Mutating a minibinder against a DUF4402 domain-containing protein

The target is a DUF4402 domain-containing protein from Luteolibacter yonseiensis.

Target sequence: MKTITLVRLAIYASLLIGPVHAAGPAGKRFGGFAAKQTFSFRVQDRQAFESKGSATVQTFQIPTGVPKFGIGQKVKFTIGKNGQLQGPGFSLPLEQGNNGYNQYLTQATPKNPTPDTALLTKTSSGKARQVALYFFHGKKPGSRHSVTYLLK

Starting binder: MKISEIMAAVIDENNNLSLFRQVRDGDRIIFQKSGGDNEITFEIEVGNDSAEEIARKAARAMSKYLSPGTRLFFEIIDEEDGTIKLIEYTVERR

The predicted pose of the binder on its target:
Amino acid sequence: MKTITLVRLAIYASLLIGPVHAAGPAGKRFGGFAAKQTFSFRVQDRQAFESKGSATVQTFQIPTGVPKFGIGQKVKFTIGKNGQLQGPGFSLPLEQGNNGYNQYLTQATPKNPTPDTALLTKTSSGKARQVALYFFHGKKPGSRHSVTYLLK
Amino acid sequence: MKISEIMAAVIDENNNLSLFRQVRDGDRIIFQKSGGDNEITFEIEVGNDSAEEIARKAARAMSKYLSPGTRLFFEIIDEEDGTIKLIEYTVERR
Repeated sequence: MKTITLVRLAIYASLLIGPVHAAGPAGKRFGGFAAKQTFSFRVQDRQAFESKGSATVQTFQIPTGVPKFGIGQKVKFTIGKNGQLQGPGFSLPLEQGNNGYNQYLTQATPKNPTPDTALLTKTSSGKARQVALYFFHGKKPGSRHSVTYLLK
Repeated sequence: MKISEIMAAVIDENNNLSLFRQVRDGDRIIFQKSGGDNEITFEIEVGNDSAEEIARKAARAMSKYLSPGTRLFFEIIDEEDGTIKLIEYTVERR
């Protein structure tokens, strides 16, 4: 078995892969998308989990500060001027991209203690196809709360 | 390491994205996914394993149910500081 993709073990989470590029005029692409490009997808699934000690359990609560989307809700995403995946209540820097998908990530830091991620898949022609969103909430070990959304 | 959570996503060879549900019970993590006509359930024991070893164990267990070329994505959250380690695995032939 072989791990093919980058393992981002660096705790110094502000590092993005290389000079993939800031937003610019015509022609700049960030993981295959231009700044201000938009996508709309509907929520297909929502799962929330709460950590209690060494266990996790499913919950229906969506904590304050985490985007609340309902099943079937249409969510608009916009590519920011620096390639971020932006939507209602979040903006996630591009971590890496290839022909099949883009990964977006904000690591937890003392200033931003809630790490969030997204995985965006692409069609064979490079169009955005599906998005998985992962929102984490909670500042203490053993009291984390996660909310995931799958959108198509 | 001590982990707070692990999240697992799957991109199949047709670029269809799906998620495994993860439930932790102490040193056991149970993965569950309903796929078409079948439900897939398995568990791994993590103990003091590194994030990489945890991902490898999960990928090995999942690969029994997945087509070669399927991409697996594990987001493993460190219990101490809340950081996320991202690990990708591609299901190989055999």

All structures and binding effects described here are computed rather than measured.

Problem: With the starting binder as the baseline, tell me whether its N15Y/I84F mutant gains or loses affinity.

Solution: It loses predicted affinity and is set aside. Binder position 15 trades a hydrogen bond to the target's K122 backbone for contacts with target R129. The binder's larger F84 keeps target P115 and reaches L105 and Q107, but binder M7 loses target F136 and T148. That lost packing may outweigh the gains.

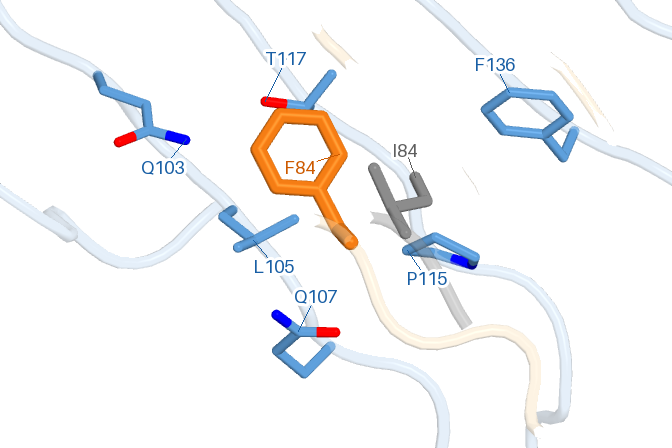
I84F near target L105, Q107 and P115, with the old side chain gray, the new one orange and target residues blue. The close-ups each come from a single predicted structure, whose polar contacts are dashed; the text follows the consensus of the predictions, so the two can differ.

Problem: If you tried E5Q and I11N in the binder's first strand, what would you anticipate for binding?

Solution: A large predicted decline, with no reliable placement on the target. In the baseline, E5 lies against target F136 and hydrogen-bonds to S146, while I11 rests on target Y101, L119 and T121. Polar asparagine plausibly suits that largely nonpolar patch poorly, though either mutation could be responsible.

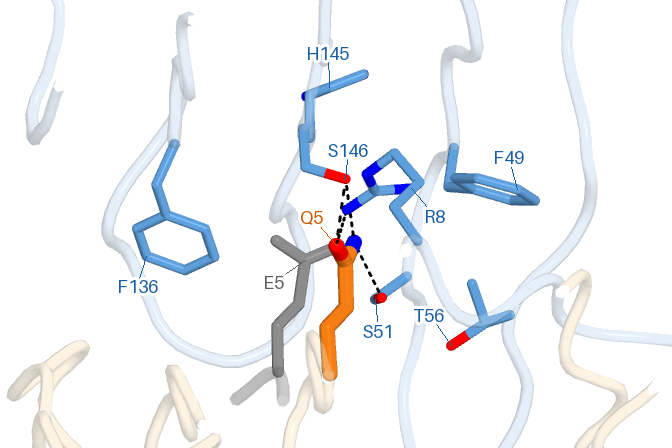
E5Q with target F49, F136 and S146.

Problem: Would you expect D81T and L86V to loosen this binder's hold?

Solution: No, the modelled hold is about the same, and the baseline stays. Binder loop position 81 only grazes target A108 either way. In strand 7, V86 settles against target Q103, where leucine merely brushed E95 and L105. Gains at binder E5 and R21 may offset packing lost at M7.

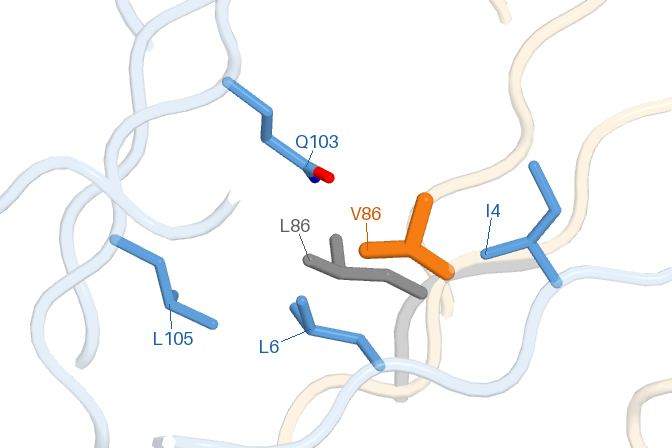
L86V with target Q103 and L105.

Problem: May I ask whether S63I and E88K reduce how well the binder holds on?

Solution: Yes, the predicted hold is greatly reduced. Binder position 63, in the helix, has no lasting target contact before or after. In strand 7, E88 packs against target Y101 and hydrogen-bonds to it; lysine loses both interactions, and the binder shifts. A likely reason is that lysine cannot accept a hydrogen bond from the tyrosine hydroxyl.

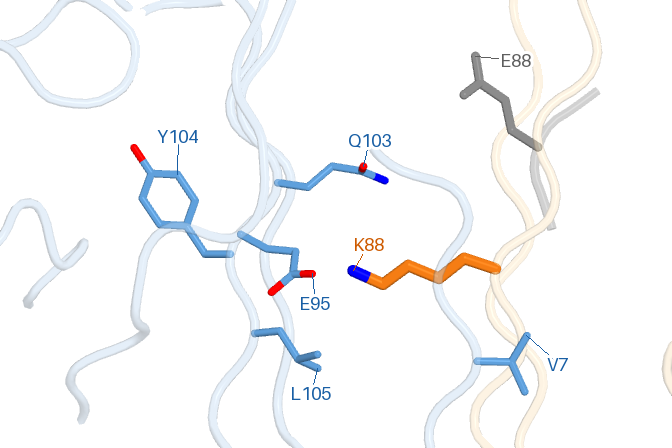
E88K near target E95, Q103 and L105, with the old binder laid onto the new pose.

Problem: Say whether R21K with E88Y raises binding.

Solution: It doesn't; it lowers computed binding. In binder strand 3, K21 keeps target F49 and adds Q47. Binder Y88 still lies against target Y101 but hydrogen-bonds to Q103 instead. This again suggests that glutamate's bond to Y101 is useful, although the two mutations are not separated.

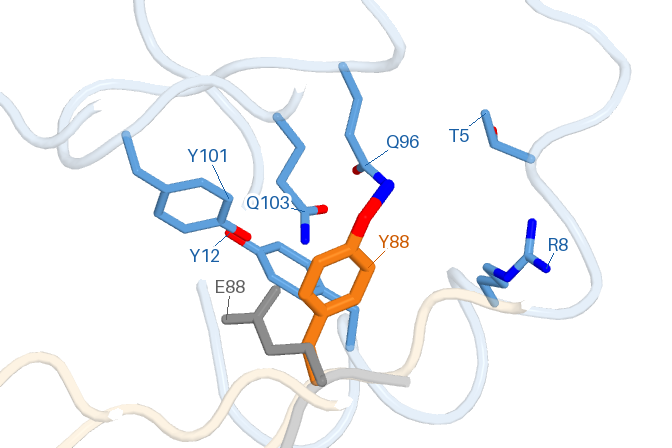
E88Y with target Y101 and Q103.

Problem: Tell me whether the E52I/L86D mutant gains or loses affinity.

Solution: It loses a great deal of predicted affinity. Binder helix position 52 gives up only a glancing contact with target L9. D86 puts a charge beside target L105 and Q103 without firm contacts, and binder R24 loses a hydrogen bond to target T56. Since valine is tolerated at 86, the cost may lie in shielding a carboxylate from water.

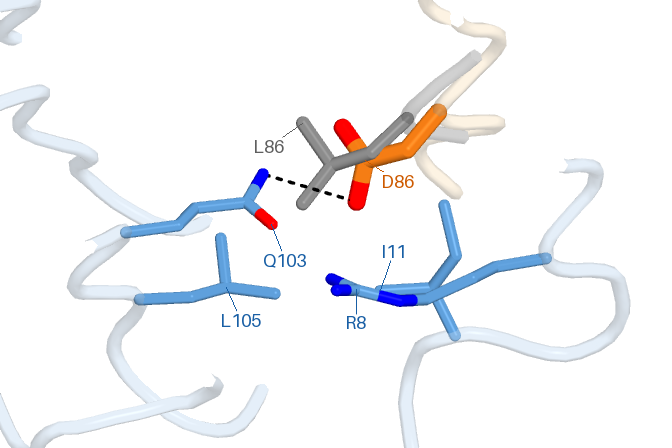
L86D with target R8, Q103 and L105.

Problem: If you tried M7H and N15G, what outcome would you anticipate?

Solution: A predicted improvement, and both mutations enter the baseline. In binder strand 1, H7 keeps target Y134 and F136 and exchanges T148 for F49, so its ring may suit these aromatic neighbors. Binder G15 loses the bond to target K122 and bonds through its backbone to R129. Y15 makes that same exchange in a poorer mutant, so it hardly explains the gain alone.

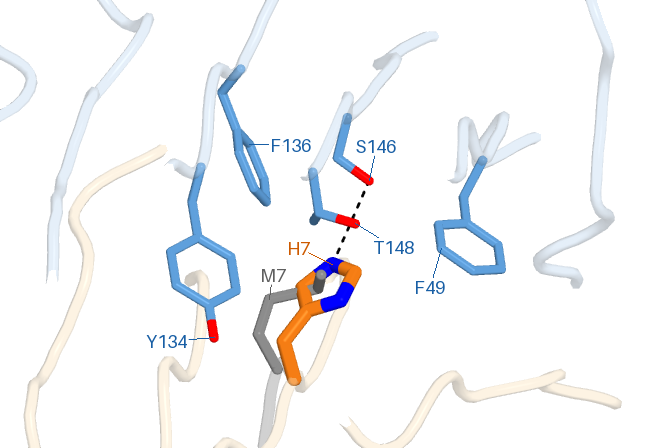
M7H with target F49, Y134 and F136.

Problem: Would you expect E80D and T83Y to loosen the new baseline's hold?

Solution: Yes, the modelled hold loosens sharply. The shorter D80, in a binder loop, loses a faint contact with target R144. At binder position 83, tyrosine keeps target Q107 but loses A108, and neighboring I84 leaves target T117. The ring may be awkward here, but these small changes do not fully explain the drop.

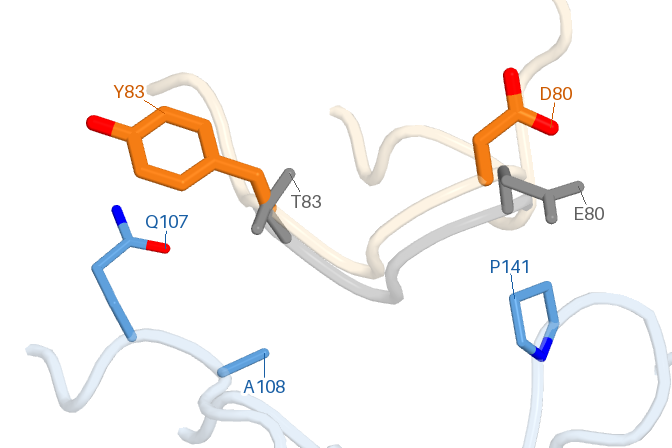
T83Y and E80D with target Q107, A108 and P141.

Problem: Do L17F and L86I reduce how well the binder holds on?

Solution: Yes, the predicted hold falls steeply, and no dependable complex emerges. In the baseline, L86 only skims the target, whereas L17 in strand 2 nestles among target T121, Q130, V131, A132 and L150. Phenylalanine is probably too bulky for that site, though its effect is not isolated.

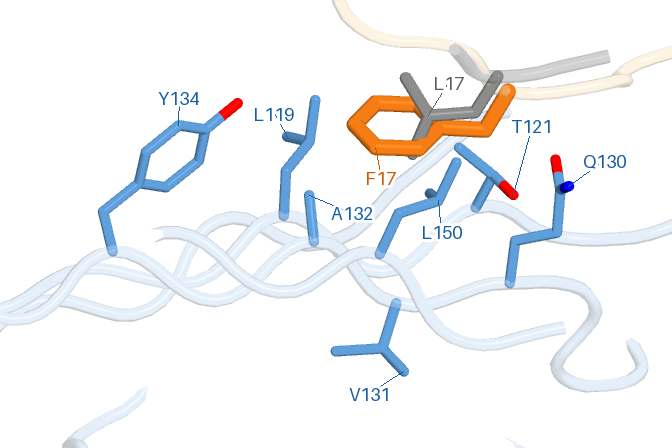
L17F with target T121, Q130, V131, A132 and L150.

Problem: Say whether F73I with I77V raises binding.

Solution: It doesn't; computed binding is much lower. Both side chains in binder strand 6 shrink yet keep their target partners, Y101 and L119 for position 73 and F136 for position 77. The binder shifts, however, and its L17 loses target V131. Trimming both at once may change how the sheet sits.

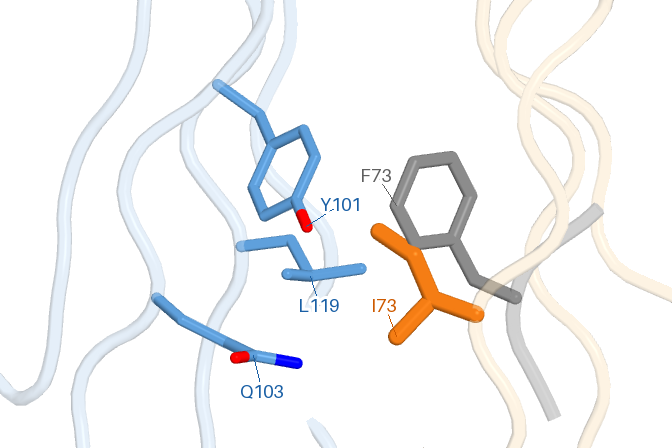
F73I with target Y101, Q103 and L119.

Problem: Tell me whether the R24Q/D81Y mutant gains or loses affinity.

Solution: It loses heavily in predicted affinity. Binder position 81 remains at the fringe, near target A108. In the baseline, R24 and G26 pair backbone to backbone with target T56 and S54; both bonds vanish as the binder moves. Losing that pairing is a plausible cause, although glutamine has the same backbone groups, so the effect would be indirect.

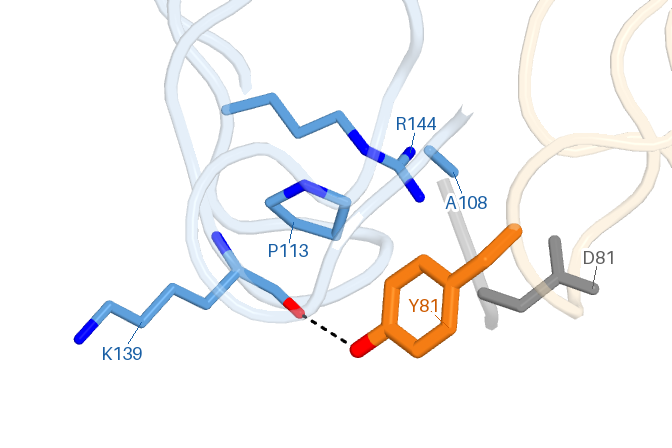
D81Y with target A108, P113 and R144.

Problem: If you tried E79R and E88Q, what would you anticipate?

Solution: A large predicted decline, leaving the binder's position uncertain. In the baseline, loop residue E79 touches target P141 and hydrogen-bonds with G142 and R144, while E88 bonds to target Y101. Arginine at 79 could repel target R144, and glutamine at 88 may be a weaker hydrogen-bond acceptor.

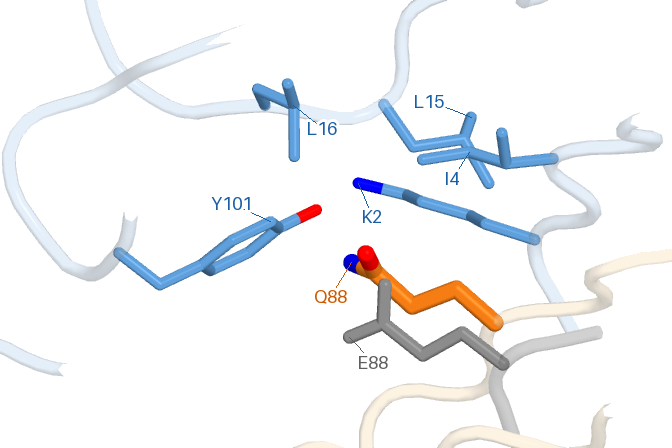
E88Q with target Y101, K2 and I4.

Problem: May I ask whether I11L and E79L reduce the binder's hold?

Solution: Yes, the modelled hold is far weaker. Binder position 11 touches target T121 with either side chain. Binder L79 still meets target P141 but loses the hydrogen bonds to G142 and R144, suggesting that nonpolar contact alone cannot replace glutamate here.

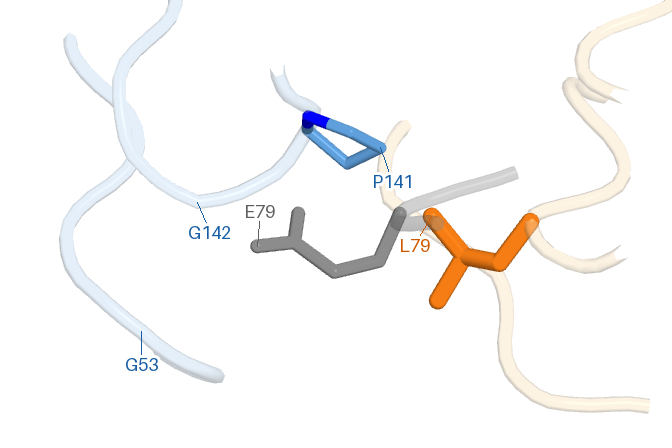
E79L with target P141 and G142.

Problem: Say whether V23F with F73V raises binding.

Solution: It does in the prediction, and both join the baseline. In binder strand 3, V23 scarcely reaches target T56, whereas F23 lies against target F49. Binder V73 retains target Y101 and L119, so a ring is not essential there. The new aromatic pairing may drive the gain, but neither mutation is tested alone.

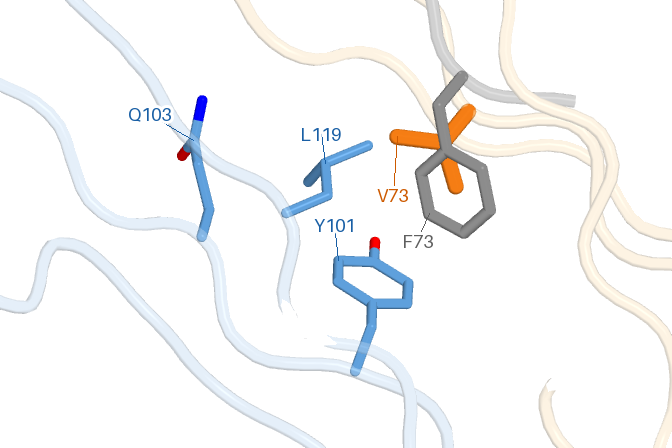
F73V with target Y101, Q103 and L119.

Problem: Tell me whether the E75K/T83I mutant gains or loses affinity.

Solution: It gains predicted affinity and becomes the baseline. In binder strand 6, E75 hydrogen-bonds to target Q103 and T117; K75 instead forms a salt bridge with target D116 and lies along T117 and Y134. Binder I83 makes less contact with target Q107 and A108 than threonine does. The charge pair is thus the likelier explanation, though unproven.

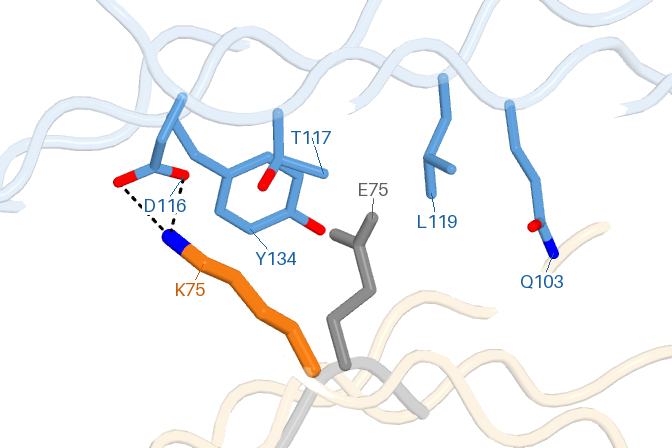
E75K with target D116, T117 and Y134.

Problem: If you tried L17R and R24K, what outcome would you anticipate?

Solution: A large predicted decline, with no trustworthy binding arrangement, so the baseline stands. Arginine brings a long, charged side chain to where binder L17 fits against target V131, A132 and L150, probably a poor match. Lysine at 24 preserves the charge and could in principle keep the backbone bond to target T56, but its contribution is unknown.

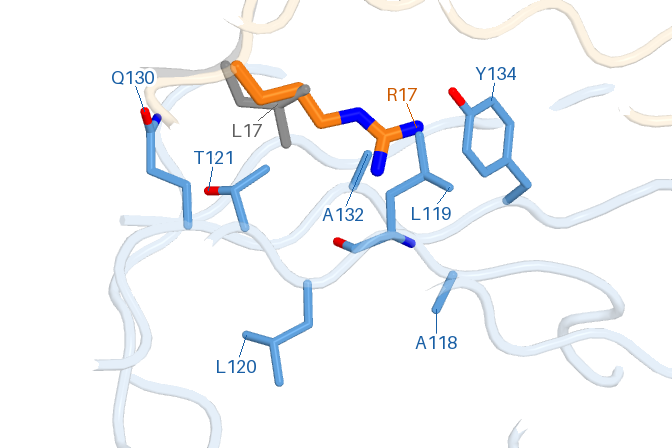
L17R near target T121, Q130 and A132, with the mutant laid onto the earlier design's pose.

The best design overall carries M7H, N15G, V23F, F73V, E75K and T83I, and is predicted to bind far better than the start, with a confidently modelled interface.

Final binder: MKISEIHAAVIDENGNLSLFRQFRDGDRIIFQKSGGDNEITFEIEVGNDSAEEIARKAARAMSKYLSPGTRLVFKIIDEEDGIIKLIEYTVERR

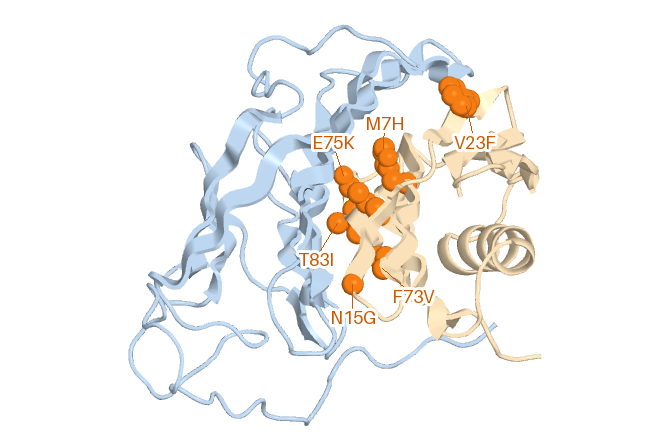
The final complex, with the target pale blue, the binder pale orange and side chains that differ from the start as orange spheres.

The predictions favor a binder whose strands present closely fitted nonpolar side chains: L17 against target V131, A132 and L150, I11 and V73 against target Y101, and I77 against target F136. They also favor rings beside the target's aromatics, with binder H7 on Y134 and binder F23 on F49, though every mutation is judged alongside a partner.

Around this packing, they favor lysine at binder position 75 for target D116, glutamate at 79 for target R144, glutamate at 88 for target Y101, and backbone pairing from binder positions 24 and 26 to target T56 and S54. In the binder, they argue against bulk or charge at 17, asparagine at 11, aspartate at 86, replacing either of those glutamates, and combinations that shift the sheet from its seat.